Engineer: The target is a PadR family transcriptional regulator from a Thermoprotei archaeon, with the sequence MIPYFLLRRRGGLKMVVLSLLYRKPMSGIDIINSIETMSMGFWRPSPGSIYPILKTLTKENMIKMSKGNGKKIYELTEKGRKVLKEEGFIPIFKFGIGVHTFDQVIDELESYIYYIEDYIGEKGMLPKEYRDRLRKCAYKILEILGERK

The starting minibinder is QTLREKTRELMKRVREKVKEEAEEHGHHHHEHEVLDEAMGEVLYAMPKAEKFGDTEDFLEIAREFQ

The predicted pose of the binder on its target:
Amino acid sequence: MIPYFLLRRRGGLKMVVLSLLYRKPMSGIDIINSIETMSMGFWRPSPGSIYPILKTLTKENMIKMSKGNGKKIYELTEKGRKVLKEEGFIPIFKFGIGVHTFDQVIDELESYIYYIEDYIGEKGMLPKEYRDRLRKCAYKILEILGERK
Amino acid sequence: QTLREKTRELMKRVREKVKEEAEEHGHHHHEHEVLDEAMGEVLYAMPKAEKFGDTEDFLEIAREFQ
Repeated sequence: MIPYFLLRRRGGLKMVVLSLLYRKPMSGIDIINSIETMSMGFWRPSPGSIYPILKTLTKENMIKMSKGNGKKIYELTEKGRKVLKEEGFIPIFKFGIGVHTFDQVIDELESYIYYIEDYIGEKGMLPKEYRDRLRKCAYKILEILGERK
Repeated sequence: QTLREKTRELMKRVREKVKEEAEEHGHHHHEHEVLDEAMGEVLYAMPKAEKFGDTEDFLEIAREFQ
């Protein structure tokens, strides 16, 4: 019954969860959805894997749970932040999952733009609500670059 | 090979390895939990390997699932 794989690992999924919570407080469902997005849709972890990790981290005082807007929200404690920064792996502020390098942010943005282009090529026009949202994003980008107000 | 293609290939190999190990032991036990832990290792290791240009951690994980 002992998964032999775990005998040679140092809790990568636990580190993923901590790294996500370093960015902002999240619900368990937010964590699962974020992992699915970060894995580019190839993997959605089960609640049976994630919630025991949250329970363990809470018991270890690495995270705490509170209720926000009627749902359970988890966030790092000060101990959790210190432990994450002191681990022997790549610091999340350099390479962290959920805290991308600027190159990774731009690459990912470009990839989504190509996806939208392909979608339009296959499906025709983008639905109006998505066109409006995309247009708003474009204006915001130009505003950030100092080219529009 | 892009990061997306590397991720897909490794996760495919991880699924295959977990299935293979479950079959070798004659029944499925905590296969889903083993899969999620393995996937977590891949996801956590990928940015480090790509960022450093050093793929040794990445290749080590891939070798375990071949």

Analyst: All structures and outcomes here are computed predictions, plausible but not verified by measurement.

Engineer: Is the interaction likely to be reinforced by P47Y in the binder?

Analyst: Yes, a large gain is predicted, and this variant becomes the parent, the design to beat. Pro47, in the binder's second helix, has no stable contact, while Tyr47 rests against target Ser19. The binder repositions, and its first helix picks up target Ile2, Pro3 and Phe5. Proline disrupts helical hydrogen bonding, so removing it may matter more than adding the ring.

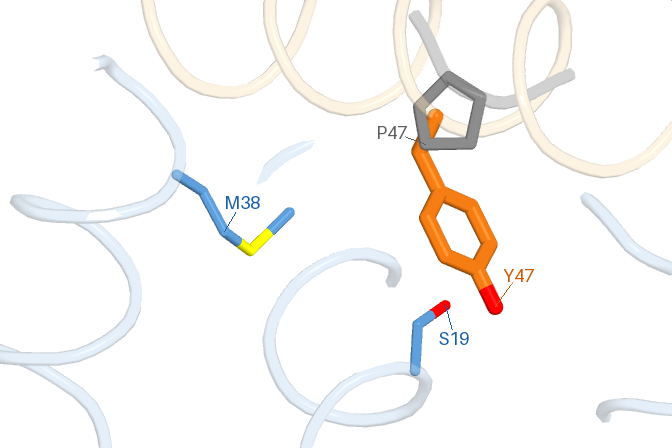
P47Y near target Ser19 and Met38, with the old binder overlaid on the new pose, the old side chain gray, the new one orange and target residues blue. Throughout, dashed lines are the polar contacts of just the one model drawn; the text goes by what most predictions agree on, which may be fewer bonds.

Engineer: Is D57S favourable or unfavourable for binding?

Analyst: Neither; it looks neutral in the model, so the parent stays. Asp57, in the third helix, forms a salt bridge with target Arg10, and serine has no lasting partner. That bridge appears dispensable.

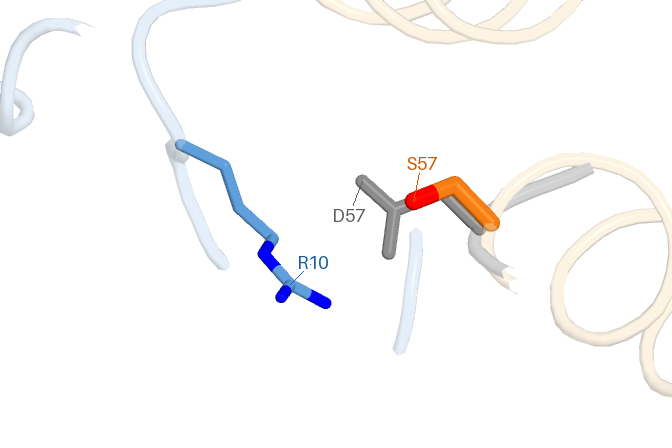
D57S beside target Arg10.

Engineer: Y47T: good idea or bad idea?

Analyst: Neither, really. Predicted binding holds steady, and Tyr47 stays. Threonine gives up target Ser19 and only grazes Met38. That so small a residue does as well supports the idea that losing proline drove the earlier gain.

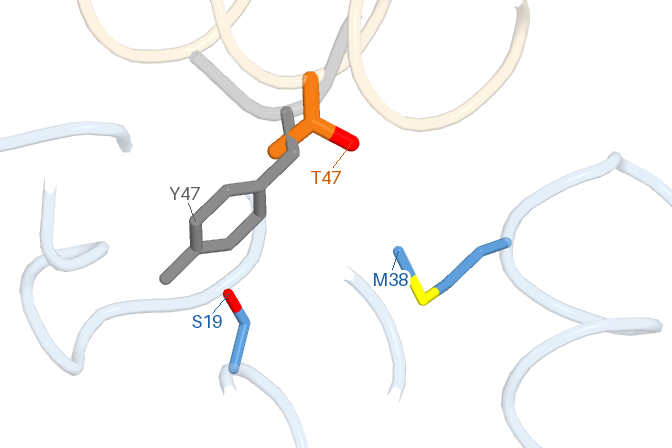
Y47T with target Ser19 and Met38.

Engineer: Does binding go down after R15F?

Analyst: Yes, it is predicted to drop. Arg15, in the first helix, hydrogen-bonds to the backbone of target Phe42. Phenylalanine lies against that residue but has no side-chain donor, and the packing probably cannot replace the bond.

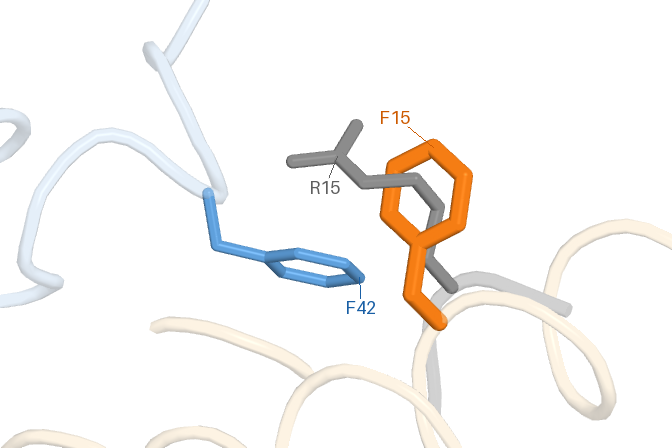
R15F at target Phe42, with the old binder overlaid on the new pose.

Engineer: Is V34Q+I61W likely to strengthen the interaction?

Analyst: No, likely to weaken it. In the second helix, position 34 trades a glancing contact with target Arg9 for equally faint ones with Ile2 and Leu6. In the third, Trp61 meets target Phe5 as isoleucine did, while binder Val14 and Ala38 lose that ring. Crowding is possible, but neither mutation can be singled out.

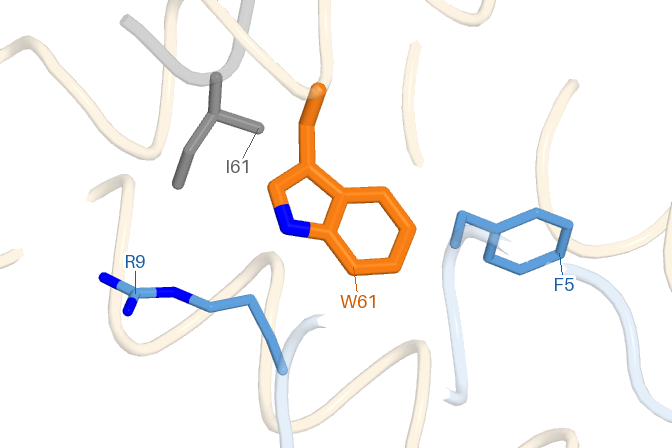
I61W with target Phe5 and Arg9.

Engineer: How does E64I rate, favourable or unfavourable?

Analyst: Neither; the prediction is level, and Glu64 stays. Isoleucine keeps this third-helix position against target Pro3 and Phe5 but loses the hydrogen bonds to the backbone of Tyr4 and Phe5. New contacts from binder Val18 and Glu21 to the target's first two residues may compensate.

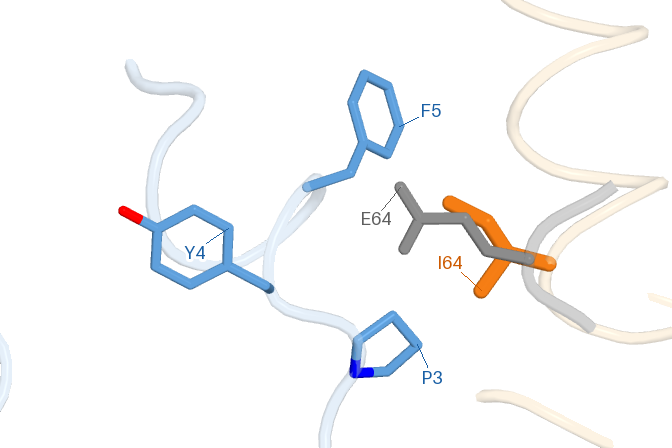
E64I against target Pro3, Tyr4 and Phe5.

Engineer: Is E41K a good idea or a bad one?

Analyst: A bad idea; modelled binding drops. Glu41, in the second helix, hydrogen-bonds to the backbone of target Arg10, Gly11 and Gly12. Lysine bonds instead to the backbone of target Phe5, Leu6 and Arg8. A carboxylate can accept bonds from backbone NH groups and probably suits this arginine-rich loop better than another positive charge.

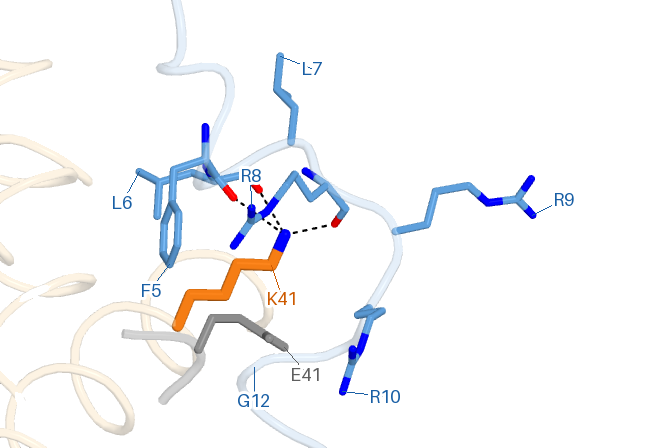
E41K beside the target stretch from Phe5 to Gly12.

Engineer: After V14W+E41Y, does binding fall?

Analyst: Yes, sharply in the prediction. Trp14, in the first helix, adds target Leu6 and Arg9 to valine's contact with Phe5. Tyr41 merely leans on Arg9, the glutamate's backbone bonds vanish, and the binder shifts. Losing the carboxylate is a plausible cause, though either large ring could contribute.

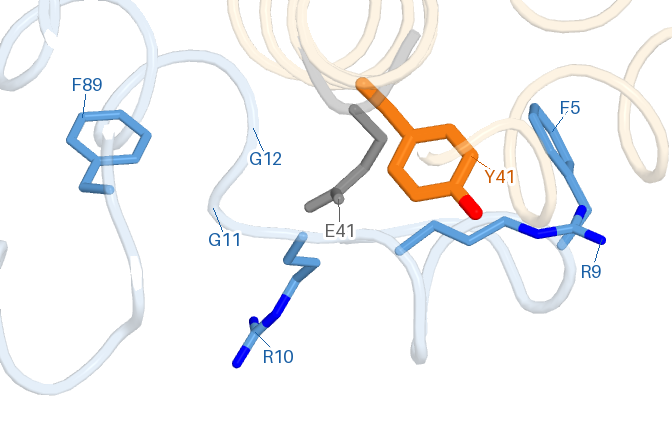
E41Y with target Phe5, Arg9, Arg10, Gly11 and Gly12.

Engineer: Would M11E reinforce the interaction?

Analyst: No, it is expected to undermine it badly. Met11, in the first helix, lies against target Ser39 and Phe42, and glutamate keeps only Phe42. A charge beside that aromatic ring probably pays for shedding water and gets little in return.

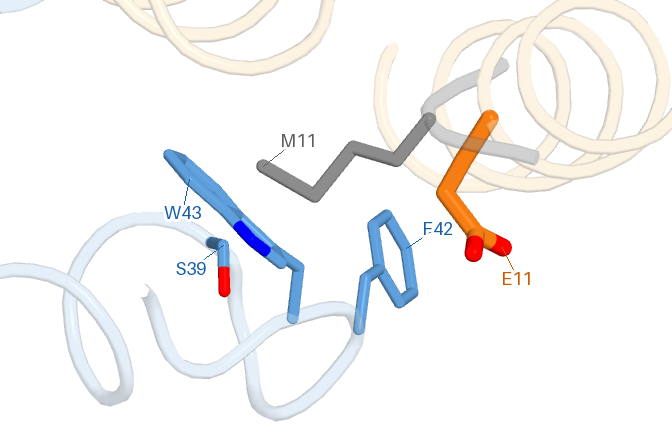
M11E near target Ser39, Phe42 and Trp43.

Engineer: Would you call M39K favourable or unfavourable?

Analyst: Unfavourable, by the prediction. Both side chains reach from the second helix to target Trp43, but binder Arg15 loses its bond to target Phe42, and binder Met11 leaves Ser39. This patch seems to prefer an uncharged, greasy partner.

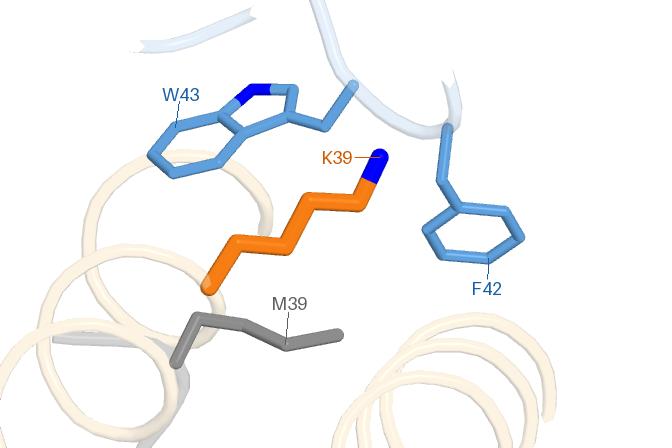
M39K beside target Phe42 and Trp43.

Engineer: What about R8L+Y44W, good idea or bad?

Analyst: Good idea; predicted affinity rises, and this is the new parent. In the first helix, Arg8 only brushes target Met40 and Phe42, whereas leucine settles against both. In the second, Trp44 retains tyrosine's partners, target Gly12, Met15, Val16 and Phe89, with a larger ring. Both could bury more nonpolar surface, so the credit cannot be divided.

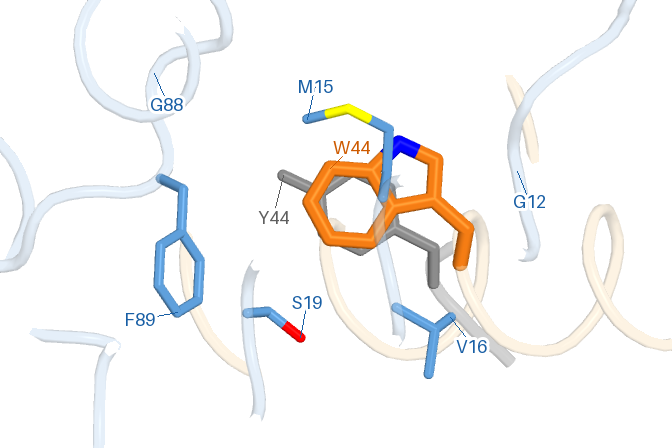
Y44W among target Gly12, Met15, Val16 and Phe89.

Engineer: Does H25L+W44M lower binding?

Analyst: Yes, the modelled loss is large. His25, in the first helix, has no regular partner, and leucine hardly reaches target Met1. Met44 keeps target Gly12, Met15 and Val16 but loses Phe89. The binder moves, and its Leu8 comes off target Phe42. Losing the broad ring is the likelier cause, although H25L is not ruled out.

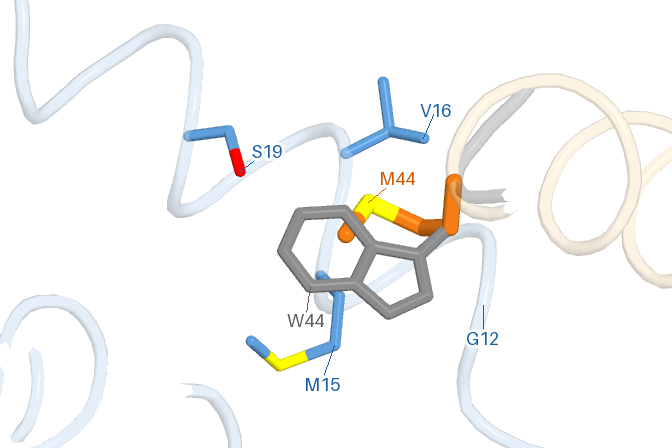
W44M near target Gly12, Met15 and Val16, with the old binder overlaid on the new pose.

Engineer: Is the interaction likely to gain from E41D?

Analyst: No, it is likely left as is, and Glu41 stays. The shorter aspartate lets go of target Phe5 and Gly11 but still touches Arg10 and bonds to the Gly12 backbone. The acidic group seems to matter more than its reach.

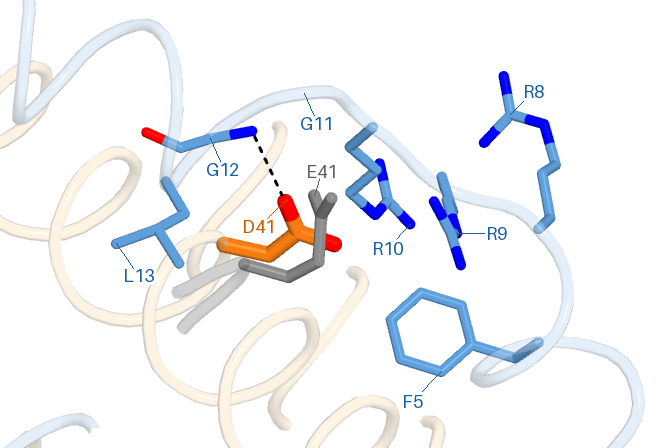
E41D along the target stretch that includes Phe5, Arg10, Gly11 and Gly12.

Engineer: G40I+E50S: favourable or unfavourable?

Analyst: Strongly unfavourable in the model, which finds no reliable binding arrangement, so new contacts cannot be read. Both sites are in the second helix. In the parent, Glu50 has no consistent contact, while Gly40 sits just within reach of target Gly12, Leu13, Val16 and Trp43. Isoleucine probably cannot fit there, though the pairing leaves that unproven.

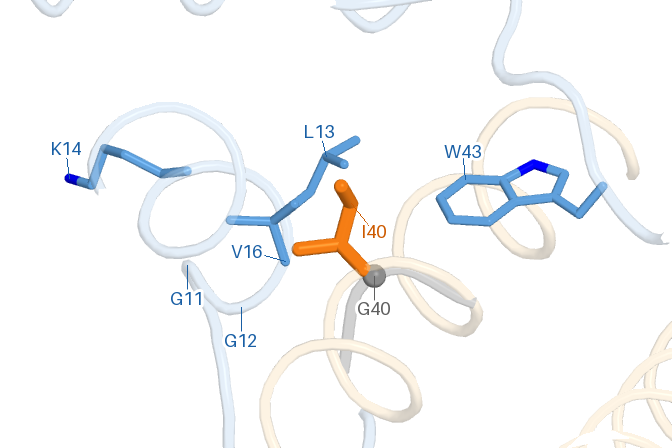
G40I overlaid on the parent's pose, near target Gly12, Leu13, Val16 and Trp43.

Engineer: Good idea or bad idea, Y47I?

Analyst: Good idea; computed affinity rises, and this variant becomes the parent. Tyrosine lies against target Ser19 and Phe89, while isoleucine turns to Val16 and Met38. A compact, wholly nonpolar side chain appears to fit that pair better than either tyrosine or the smaller, polar threonine.

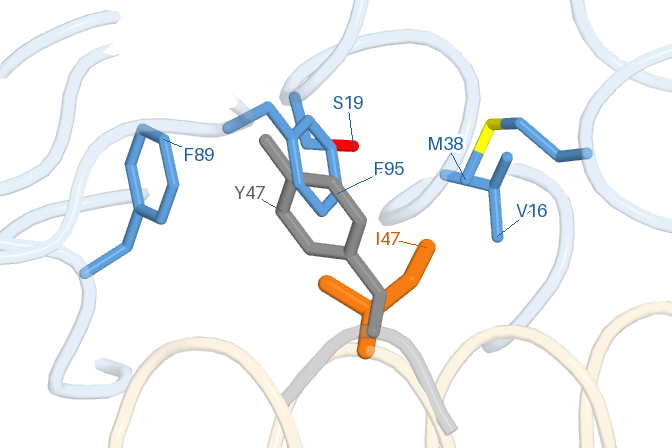
Y47I among target Val16, Ser19, Met38 and Phe89.

Engineer: Is binding reduced by R4E+E41D?

Analyst: No, it is predicted to stay level, so the parent is kept. Position 4, in the first helix, touches target Met40 with either charge. Asp41 bonds to the backbone of target Arg10 and Gly12, where glutamate used Gly11 and Gly12. Again, either acid seems to serve.

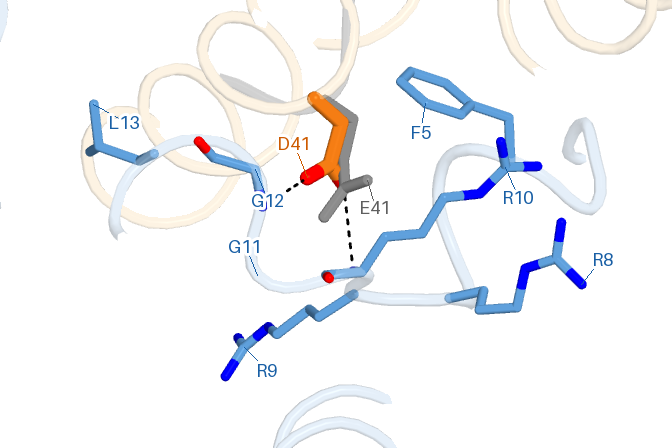
E41D near target Arg10, Gly11 and Gly12, with the old binder overlaid on the new pose.

Engineer: Is I61P likely to reinforce the interaction?

Analyst: No, it is likely to undermine it severely. Ile61 covers target Phe5 and Leu6, while proline holds no contact. The binder shifts, and its Asp57 and Glu60 also lose target Phe5. Proline probably distorts the third helix as well as removing a hydrophobic contact.

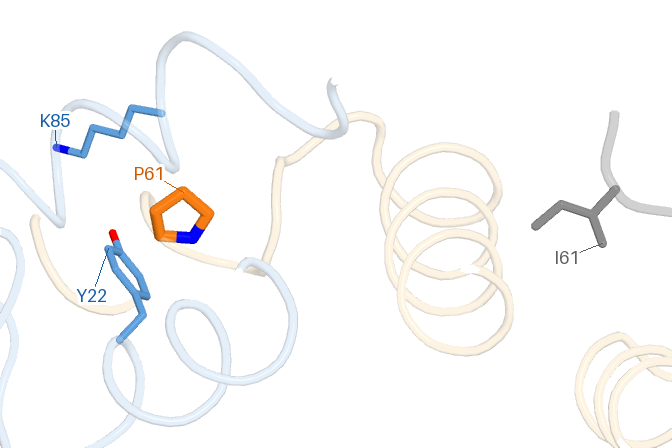
I61P with target Tyr22 and Lys85, and the old binder overlaid on the new pose.

Engineer: Is E41S+L43V favourable or unfavourable?

Analyst: Predicted to be unfavourable. Ser41 bonds to the backbone of target Arg9 in place of Gly11 and Gly12. Val43, also in the second helix, keeps target Val16 and Trp43 but loses Met38. The missing charge, the shorter reach or both could be responsible.

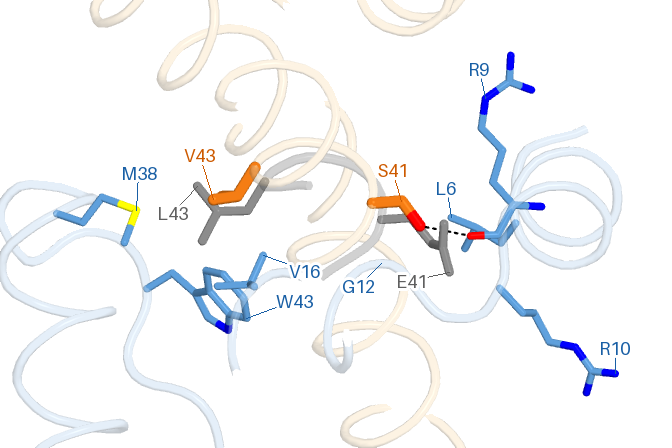
E41S+L43V with target Arg9, Gly12, Val16, Met38 and Trp43.

Engineer: Which design comes out best overall?

Analyst: The one carrying R8L+Y44W+P47I relative to the start. It has a confidently modelled interface and is predicted to bind far better. Its sequence is QTLREKTLELMKRVREKVKEEAEEHGHHHHEHEVLDEAMGEVLWAMIKAEKFGDTEDFLEIAREFQ

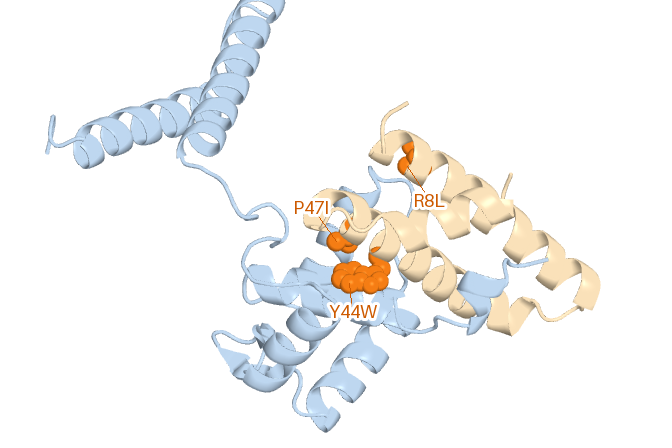
The whole final complex, with the target pale blue, the binder pale orange and side chains that differ from the start as orange spheres.

Engineer: What does this target want from a binder?

Analyst: The predictions favor a hydrophobic face held by a few polar anchors. Binder Leu8, Met11 and Met39 cover the target's Ser39 to Trp43 stretch. Binder Leu43 and Ile47 offer aliphatic chains to target Val16 and Met38, position 44 suits a broad aromatic against target Gly12, Met15 and Val16, and binder Ile61 covers target Phe5 and Leu6.

The favored anchors are Arg15 for the target's Phe42 backbone and an acid at 41 for the backbone around target Gly12. Binder Asp36 hydrogen-bonds to target Trp43, Ser46 and Ser49 in both the starting and final designs, though no variant tests it. Binder positions 57 and 64, and probably 4, look tolerant.

The predictions argue against proline at 47 or 61, glutamate at 11, lysine at 39 or 41, and phenylalanine at 15. Less certainly, since the evidence comes from paired mutations, they favor keeping Gly40 small and positions 43 and 44 large.